Nanobody substitutions against a Schleiferiaceae LTD domain-containing protein

The target is an LTD domain-containing protein from Schleiferiaceae: MKIATASLIALIALSSCLKDRKLPIDQGTNPPPPPVRDTVSLLQSNTLRINELVASSSNLSDEFGQNSDWVEIFNPSNTSWVKVTAGKTFLSDSKGNPTKYAFTRDWYIPPRGFLIVFCNSRSSEGQFINTSFGLSSAGEDFVISFQESPSSPLVRVDEMSYAPYDFTKSIGLRPDGTGTTYYEMVMTPNAPNQ

The starting nanobody, numbered sequentially along its chain, is: QVQLQESGGGLVQAGGSLRLSCAASAAGLVIQYMGWYRQAPGKERAAAAAAYSDGDTDAADSVKGRFTISRDNAKNTVYLQMNSLKPEDTAVYYCAAAVNSLVPYFYWGQGTQVTVSS

Folding the sequences together gives this model.
Amino acid sequence: MKIATASLIALIALSSCLKDRKLPIDQGTNPPPPPVRDTVSLLQSNTLRINELVASSSNLSDEFGQNSDWVEIFNPSNTSWVKVTAGKTFLSDSKGNPTKYAFTRDWYIPPRGFLIVFCNSRSSEGQFINTSFGLSSAGEDFVISFQESPSSPLVRVDEMSYAPYDFTKSIGLRPDGTGTTYYEMVMTPNAPNQ
Amino acid sequence: QVQLQESGGGLVQAGGSLRLSCAASAAGLVIQYMGWYRQAPGKERAAAAAAYSDGDTDAADSVKGRFTISRDNAKNTVYLQMNSLKPEDTAVYYCAAAVNSLVPYFYWGQGTQVTVSS
Repeated sequence: MKIATASLIALIALSSCLKDRKLPIDQGTNPPPPPVRDTVSLLQSNTLRINELVASSSNLSDEFGQNSDWVEIFNPSNTSWVKVTAGKTFLSDSKGNPTKYAFTRDWYIPPRGFLIVFCNSRSSEGQFINTSFGLSSAGEDFVISFQESPSSPLVRVDEMSYAPYDFTKSIGLRPDGTGTTYYEMVMTPNAPNQ
Repeated sequence: QVQLQESGGGLVQAGGSLRLSCAASAAGLVIQYMGWYRQAPGKERAAAAAAYSDGDTDAADSVKGRFTISRDNAKNTVYLQMNSLKPEDTAVYYCAAAVNSLVPYFYWGQGTQVTVSS
């Protein structure tokens, strides 16, 4: 208790002594879009794509130190940013319950950019996005949905189903964001599918 | 560990020019875009120009024709050539980079002051 308190006081005092420095304030946030490119905030079918999915034997560690299942979401636009709006954008592992996890932060995805989501049941958005569910290696669904207001129709932005597959691999669209057929492939988080 | 280092700011007379540089170190990570933002006294930070890794660029209407952004992908460095400077261009100019590290995660430099005297 006292050691932690002393450490906090020392950090605060150090920040105070750096008056001639401009400290970065917004580190770790998503950047705002550039002034010229359009930003799409009303999501429709295929505005975002489920590009790659790993339901077992993940190659990525989440912010809790665990290798967790993940999904790569892709913005297929060459020209527009996409805004993922908190409270209006949802993820699910079930087509029958498409709003299982609601985003709690706004995220901006640049043209042809990626957004990795960990399906680790932690239900939080800190360093990374952590859904309220995991993925089944026995197969299930993944759904991205959007609802502009509670009275608006729910839009299924993208959805897919998968069966058991080779767990040393991922399944993904090839080329990125193209079609609806998922192929077993080498895991390529935040990179073009092979 | 992403670090951004700006340089090239200073005092210049109206009608003059400055060139800003920003070097990014991102140790094996892909930098999706780099851009310049500015914050004038009493105002919020606003985007001025951006350069993507594929060579595309954006610029705010208020600086089009006067500011030119360019990017050297081999050096992860972006440049802002500012011509025909006006007193209203006086601001702290910040470099920012969007890094593909699982999410589009972004980093700022410390800022460089540009002061345009009338």

All structures and binding effects here are computed, and none has been tested by experiment.

1. We begin with Y52F+Y105L in the nanobody, and this design ranks about level with the start. In CDR2, Y52 hydrogen-bonds to the target's R37 and W81, whereas phenylalanine, lacking the hydroxyl, keeps only the packing against target P111. In CDR3, L105 retains target G28 and adds T29. Either those bonds matter little or the changes offset each other. The start remains our working design.

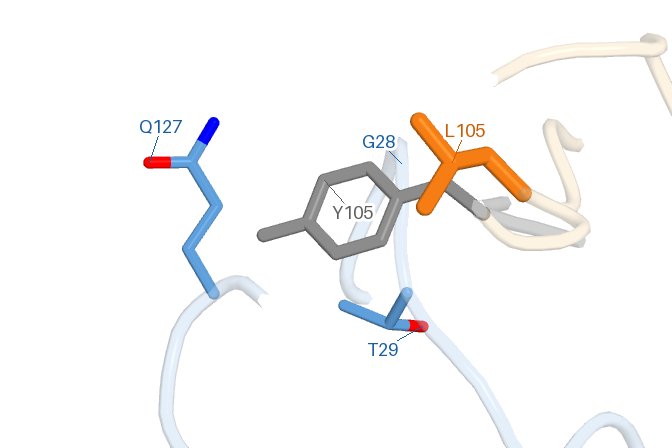
Y105L beside target G28, T29 and Q127, with the old side chain gray, the new one orange and target residues blue. These views use one predicted model apiece and draw its polar contacts as dashes; the text goes by what most predictions agree on, which may be fewer bonds.

2. Y33H, in CDR1, ranks far lower. The tyrosine rests against target W81, while with histidine the complex cannot be modeled reliably. A smaller, more polar ring may be a poor partner for that tryptophan, so we keep Y33.

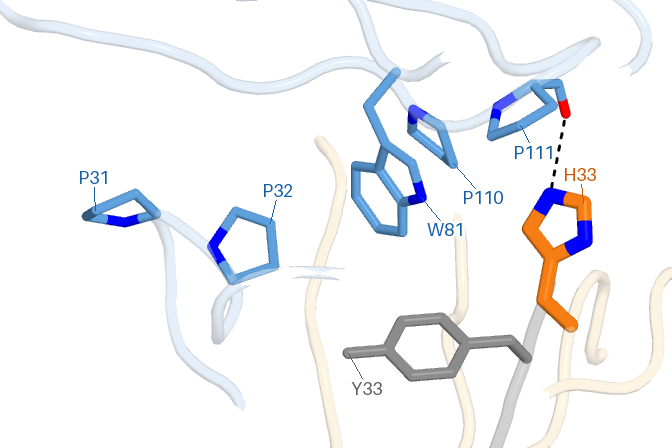
Y33H with target W81, P110 and P111.

3. With L102V+P104I, both in CDR3, computed binding drops sharply. L102 sits among target L60, I116, F118 and F128, and its backbone pairs with I116 on a strand. P104 touches target P110 and makes a backbone hydrogen bond to N30. The variant has no dependable pose. Valine may underfill the hydrophobic patch, or the loop may need proline's rigidity, and we keep neither substitution.

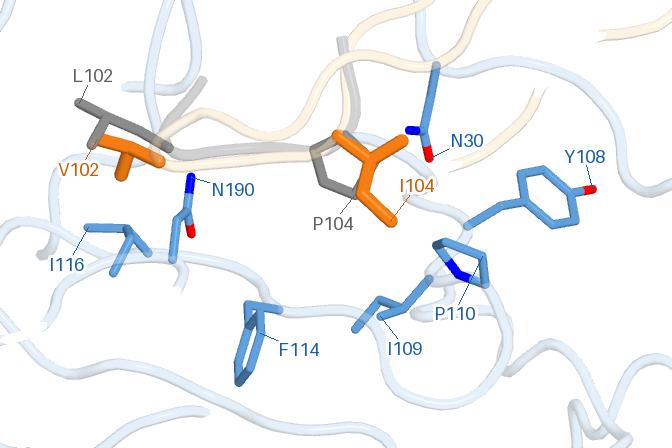
L102V+P104I overlaid on the earlier pose, near target N30, P110 and I116.

4. Next is L102I, which ranks higher. Isoleucine meets the same target residues as leucine and preserves the backbone pairing with I116, while the nanobody's Y52 loses its hydrogen bond to target R37. These contacts do not explain the gain, though a beta-branched residue of leucine's size may suit strand pairing. This becomes the working design.

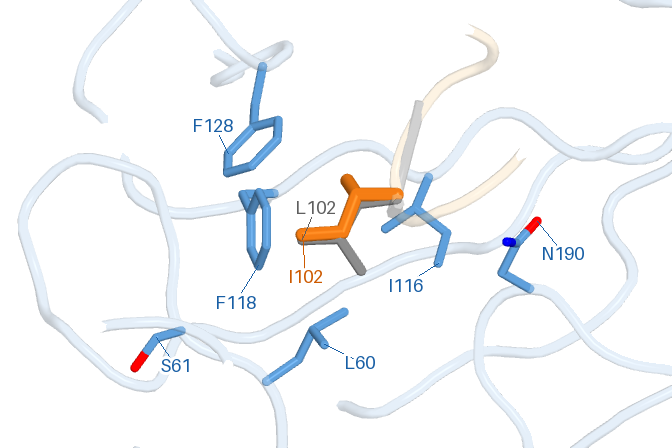
L102I among target L60, I116, F118 and F128.

5. A50L+F106W is expected to be a much weaker binder. A50, in CDR2, only grazes target V36. F106, in CDR3, lies against target P32 and W81, with backbone hydrogen bonds to G28 and T29. Both replacements add bulk, so crowding is plausible, but the resulting model is too uncertain to show it. The working design stands.

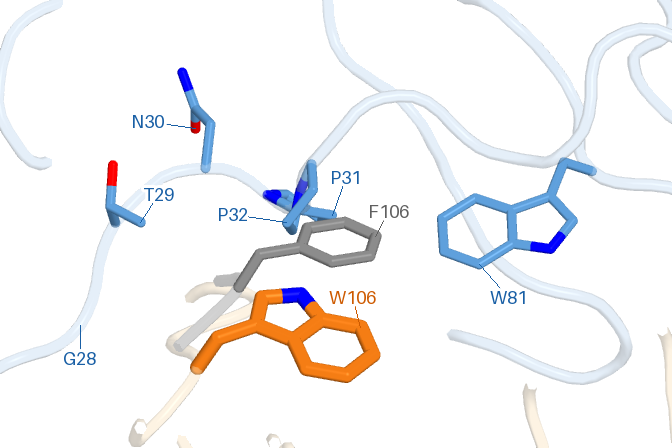
F106W near target G28, T29, P32 and W81.

6. Y52W+S101D also ranks far worse. Y52 fits against target R37, W81 and P111, and S101, in CDR3, hydrogen-bonds through its backbone to target N190. No convincing complex emerges. The larger ring may not fit, or a charge beside the hydrophobic I102 may be costly, and we drop both.

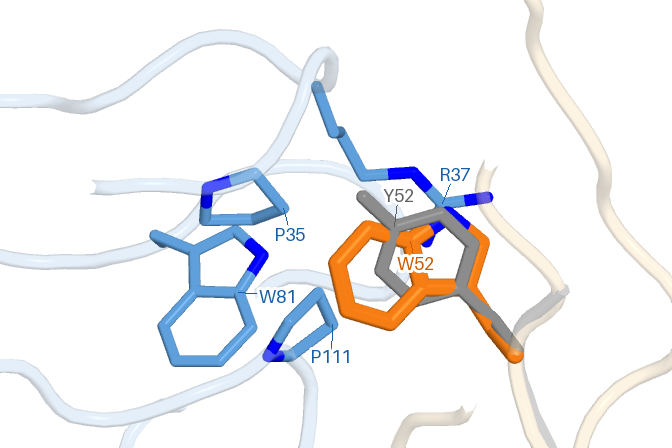
Y52W overlaid on the earlier pose, near target R37, W81 and P111.

7. With Y33W, computed binding goes down. Tryptophan still lies against target W81, as tyrosine does, so the contacts leave the loss unexplained. Taken with histidine, the result suggests that this spot prefers tyrosine's particular size and shape over just any aromatic ring. Y33 stays.

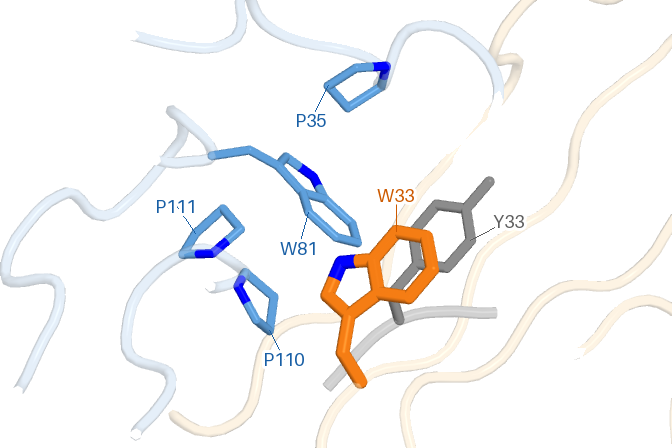
Y33W with target P35, W81, P110 and P111.

8. Y52T+F106V ranks better. T52 gives up target R37 and W81 but stays on P111. V106 keeps the backbone bond to target T29 and the contact with P32, loses G28 and W81, and reaches P33. Elsewhere, the nanobody's Y33 gains target P111, its D54 forms a salt bridge with target R112, and its D56 meets target N78. Smaller side chains may let the loops settle closer, though we cannot credit either alone. Both enter the working design.

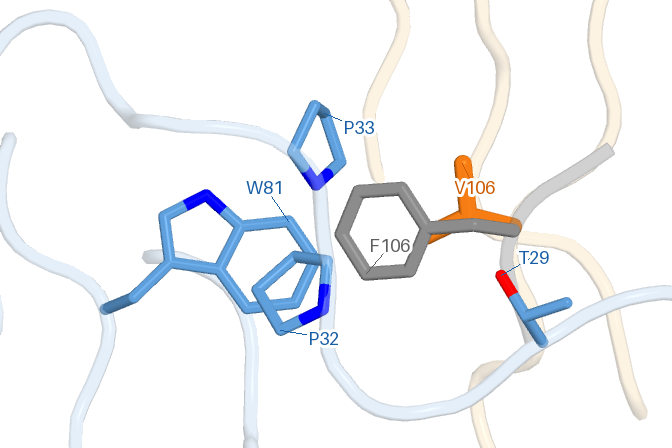
F106V with target T29, P32, P33 and W81.

9. The design with D56E+Y107R ranks lower. In CDR2, E56 touches target N78 just as aspartate does. In CDR3, Y107 lies along target Q27 and G28, but arginine merely brushes I25. The nearby nanobody Y105 also loses target G28, T29 and Q127. Despite gains elsewhere, a looser hold on this target loop may be the cost, and we set the pair aside.

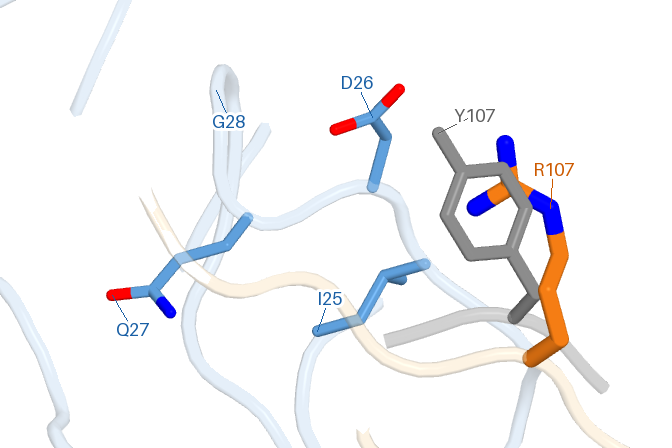
Y107R beside target I25, D26, Q27 and G28.

10. For Y33N+I102T, computed binding falls a long way. Y33 now covers target W81, P110 and P111, while I102 nestles against target I116, F118 and F128. Both replacements put small polar groups against nonpolar surfaces, which may be why no reliable pose is found. Either could be responsible, and neither is kept.

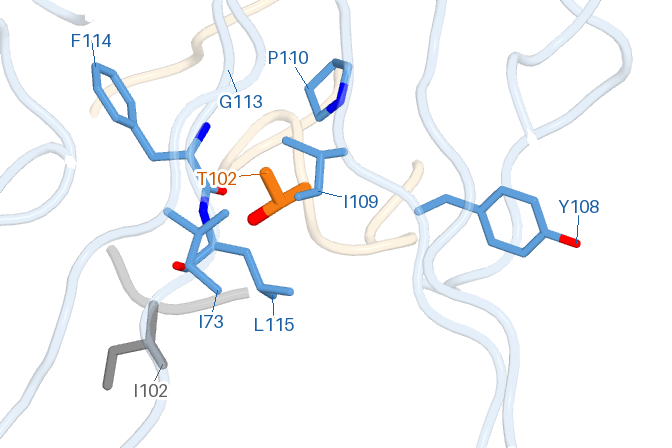
I102T overlaid on the earlier pose, near target P110, F114 and L115.

11. S101N ranks far below the working design. Serine's link to target N190 is a backbone hydrogen bond, which asparagine could in principle make too. Yet the variant cannot be placed on the target with confidence, and the contacts offer no clear reason. The working design is unchanged.

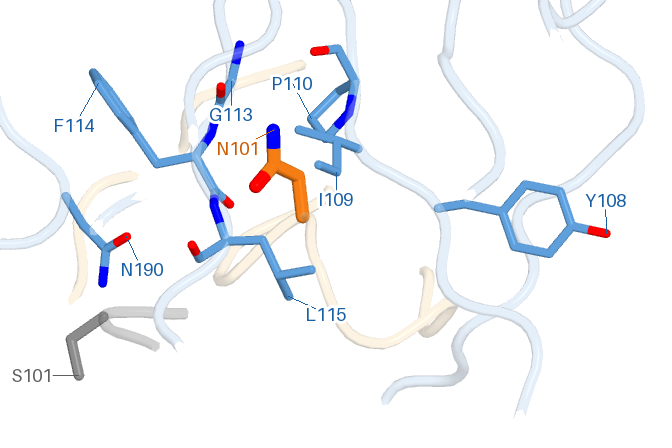
S101N overlaid on the earlier pose, near target F114, L115 and N190.

12. S101N+Y105W is expected to be a stronger binder. N101 only skims target F128 and N190, and the backbone bond to N190 now comes from the nanobody's I102. W105 lies along target G28, T29 and N30 as tyrosine does, without the hydrogen bond to Q127's backbone. Since design 11 differs only at position 105, tryptophan makes the difference when N101 is present, perhaps by giving that loop a broader surface to rest on. We carry both forward.

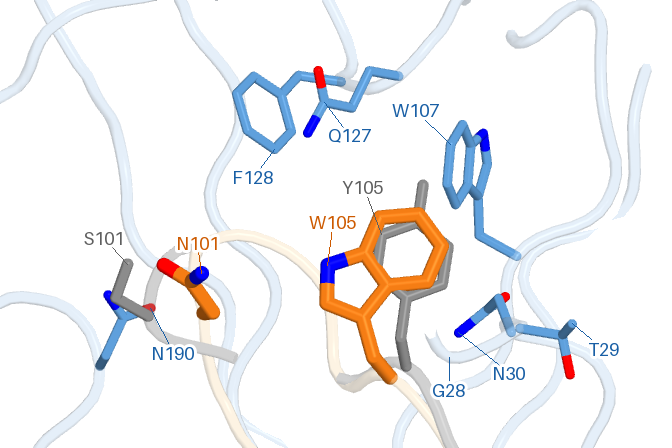
S101N+Y105W with target G28, T29, N30, F128 and N190.

13. P104V+Y107G ranks much worse. P104 holds target N30 and P110, and the nanobody's Y107 runs along target D26, Q27 and G28. Valine removes proline's backbone constraint and glycine removes the whole ring, leaving no trustworthy model. A more flexible CDR3 with less packing surface is a plausible cause, and we discard both.

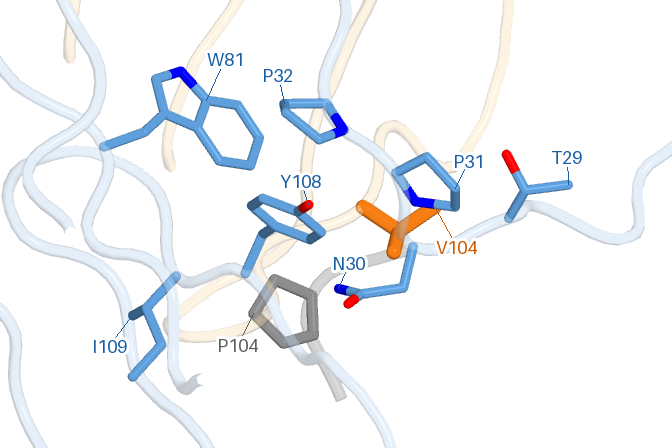
P104V overlaid on the earlier pose, near target N30, P31 and P32.

14. With V106T, computed binding goes down steeply. Valine pairs its backbone with target T29 and presses against P33 and W81, while the threonine complex is too uncertain to read. The two residues have nearly the same shape, so a hydroxyl in nonpolar surroundings is the likely problem. Valine stays.

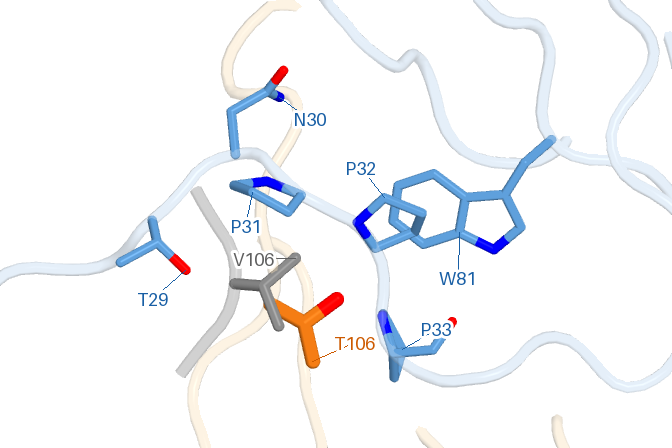
V106T overlaid on the earlier pose, near target T29, P33 and W81.

15. D56S+N100G ranks higher. S56 keeps the contact with target N78 and adds a hydrogen bond to it. In CDR3, N100 touches target F114 and N190, whereas glycine makes no lasting contact. The nanobody's Q32 now hydrogen-bonds to the backbone of target F114, its T52 reaches target R112, and the backbone of its A59 bonds to target R37, although its I102 loses target L60 and N190. Glycine may make room for Q32, but the two effects cannot be separated. Both are kept.

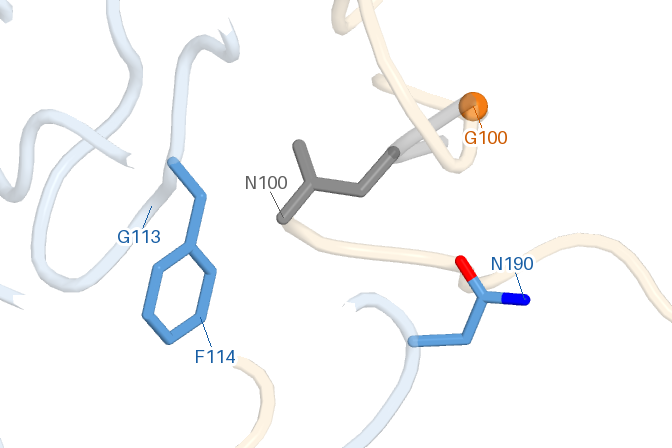
N100G beside target G113, F114 and N190.

Design 15 is the best overall. Carrying Y52T+D56S+N100G+S101N+L102I+Y105W+F106V, it ranks far above the start and has a confidently predicted interface.

Its sequence is: QVQLQESGGGLVQAGGSLRLSCAASAAGLVIQYMGWYRQAPGKERAAAAAATSDGSTDAADSVKGRFTISRDNAKNTVYLQMNSLKPEDTAVYYCAAAVGNIVPWVYWGQGTQVTVSS

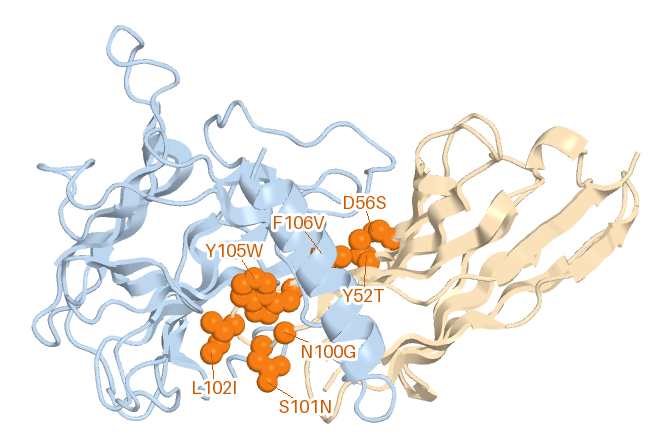
The final complex, with the target pale blue, the nanobody pale orange and the changed side chains as orange spheres.

So what does this target want? The predictions favor a largely hydrophobic CDR3 that also bonds through its backbone. Isoleucine suits nanobody position 102, pairing with target I116 and packing against F118 and F128, while the unchanged V103 meets target W107 and L115. The nanobody's P104, W105, V106 and Y107 then follow the target loop from D26 to P33. Here the favored pattern is proline at 104, broad rings at 105 and 107, and a compact nonpolar side chain at 106.

In CDR1, the models prefer tyrosine at 33, against target W81, P110 and P111. In CDR2, they favor small polar residues at 52 and 56, each tested with a partner substitution, as is glycine at 100 in CDR3. The nanobody's acidic residues face target arginines, D54 at R112 and both D58 and framework D61 at R37.

The predictions argue against histidine or tryptophan at 33, threonine at 106, and asparagine at 101 without W105. On the weaker evidence of paired substitutions, they also disfavor shrinking 102, replacing the proline at 104 or the ring at 107, and adding bulk at 50, 52 or 106.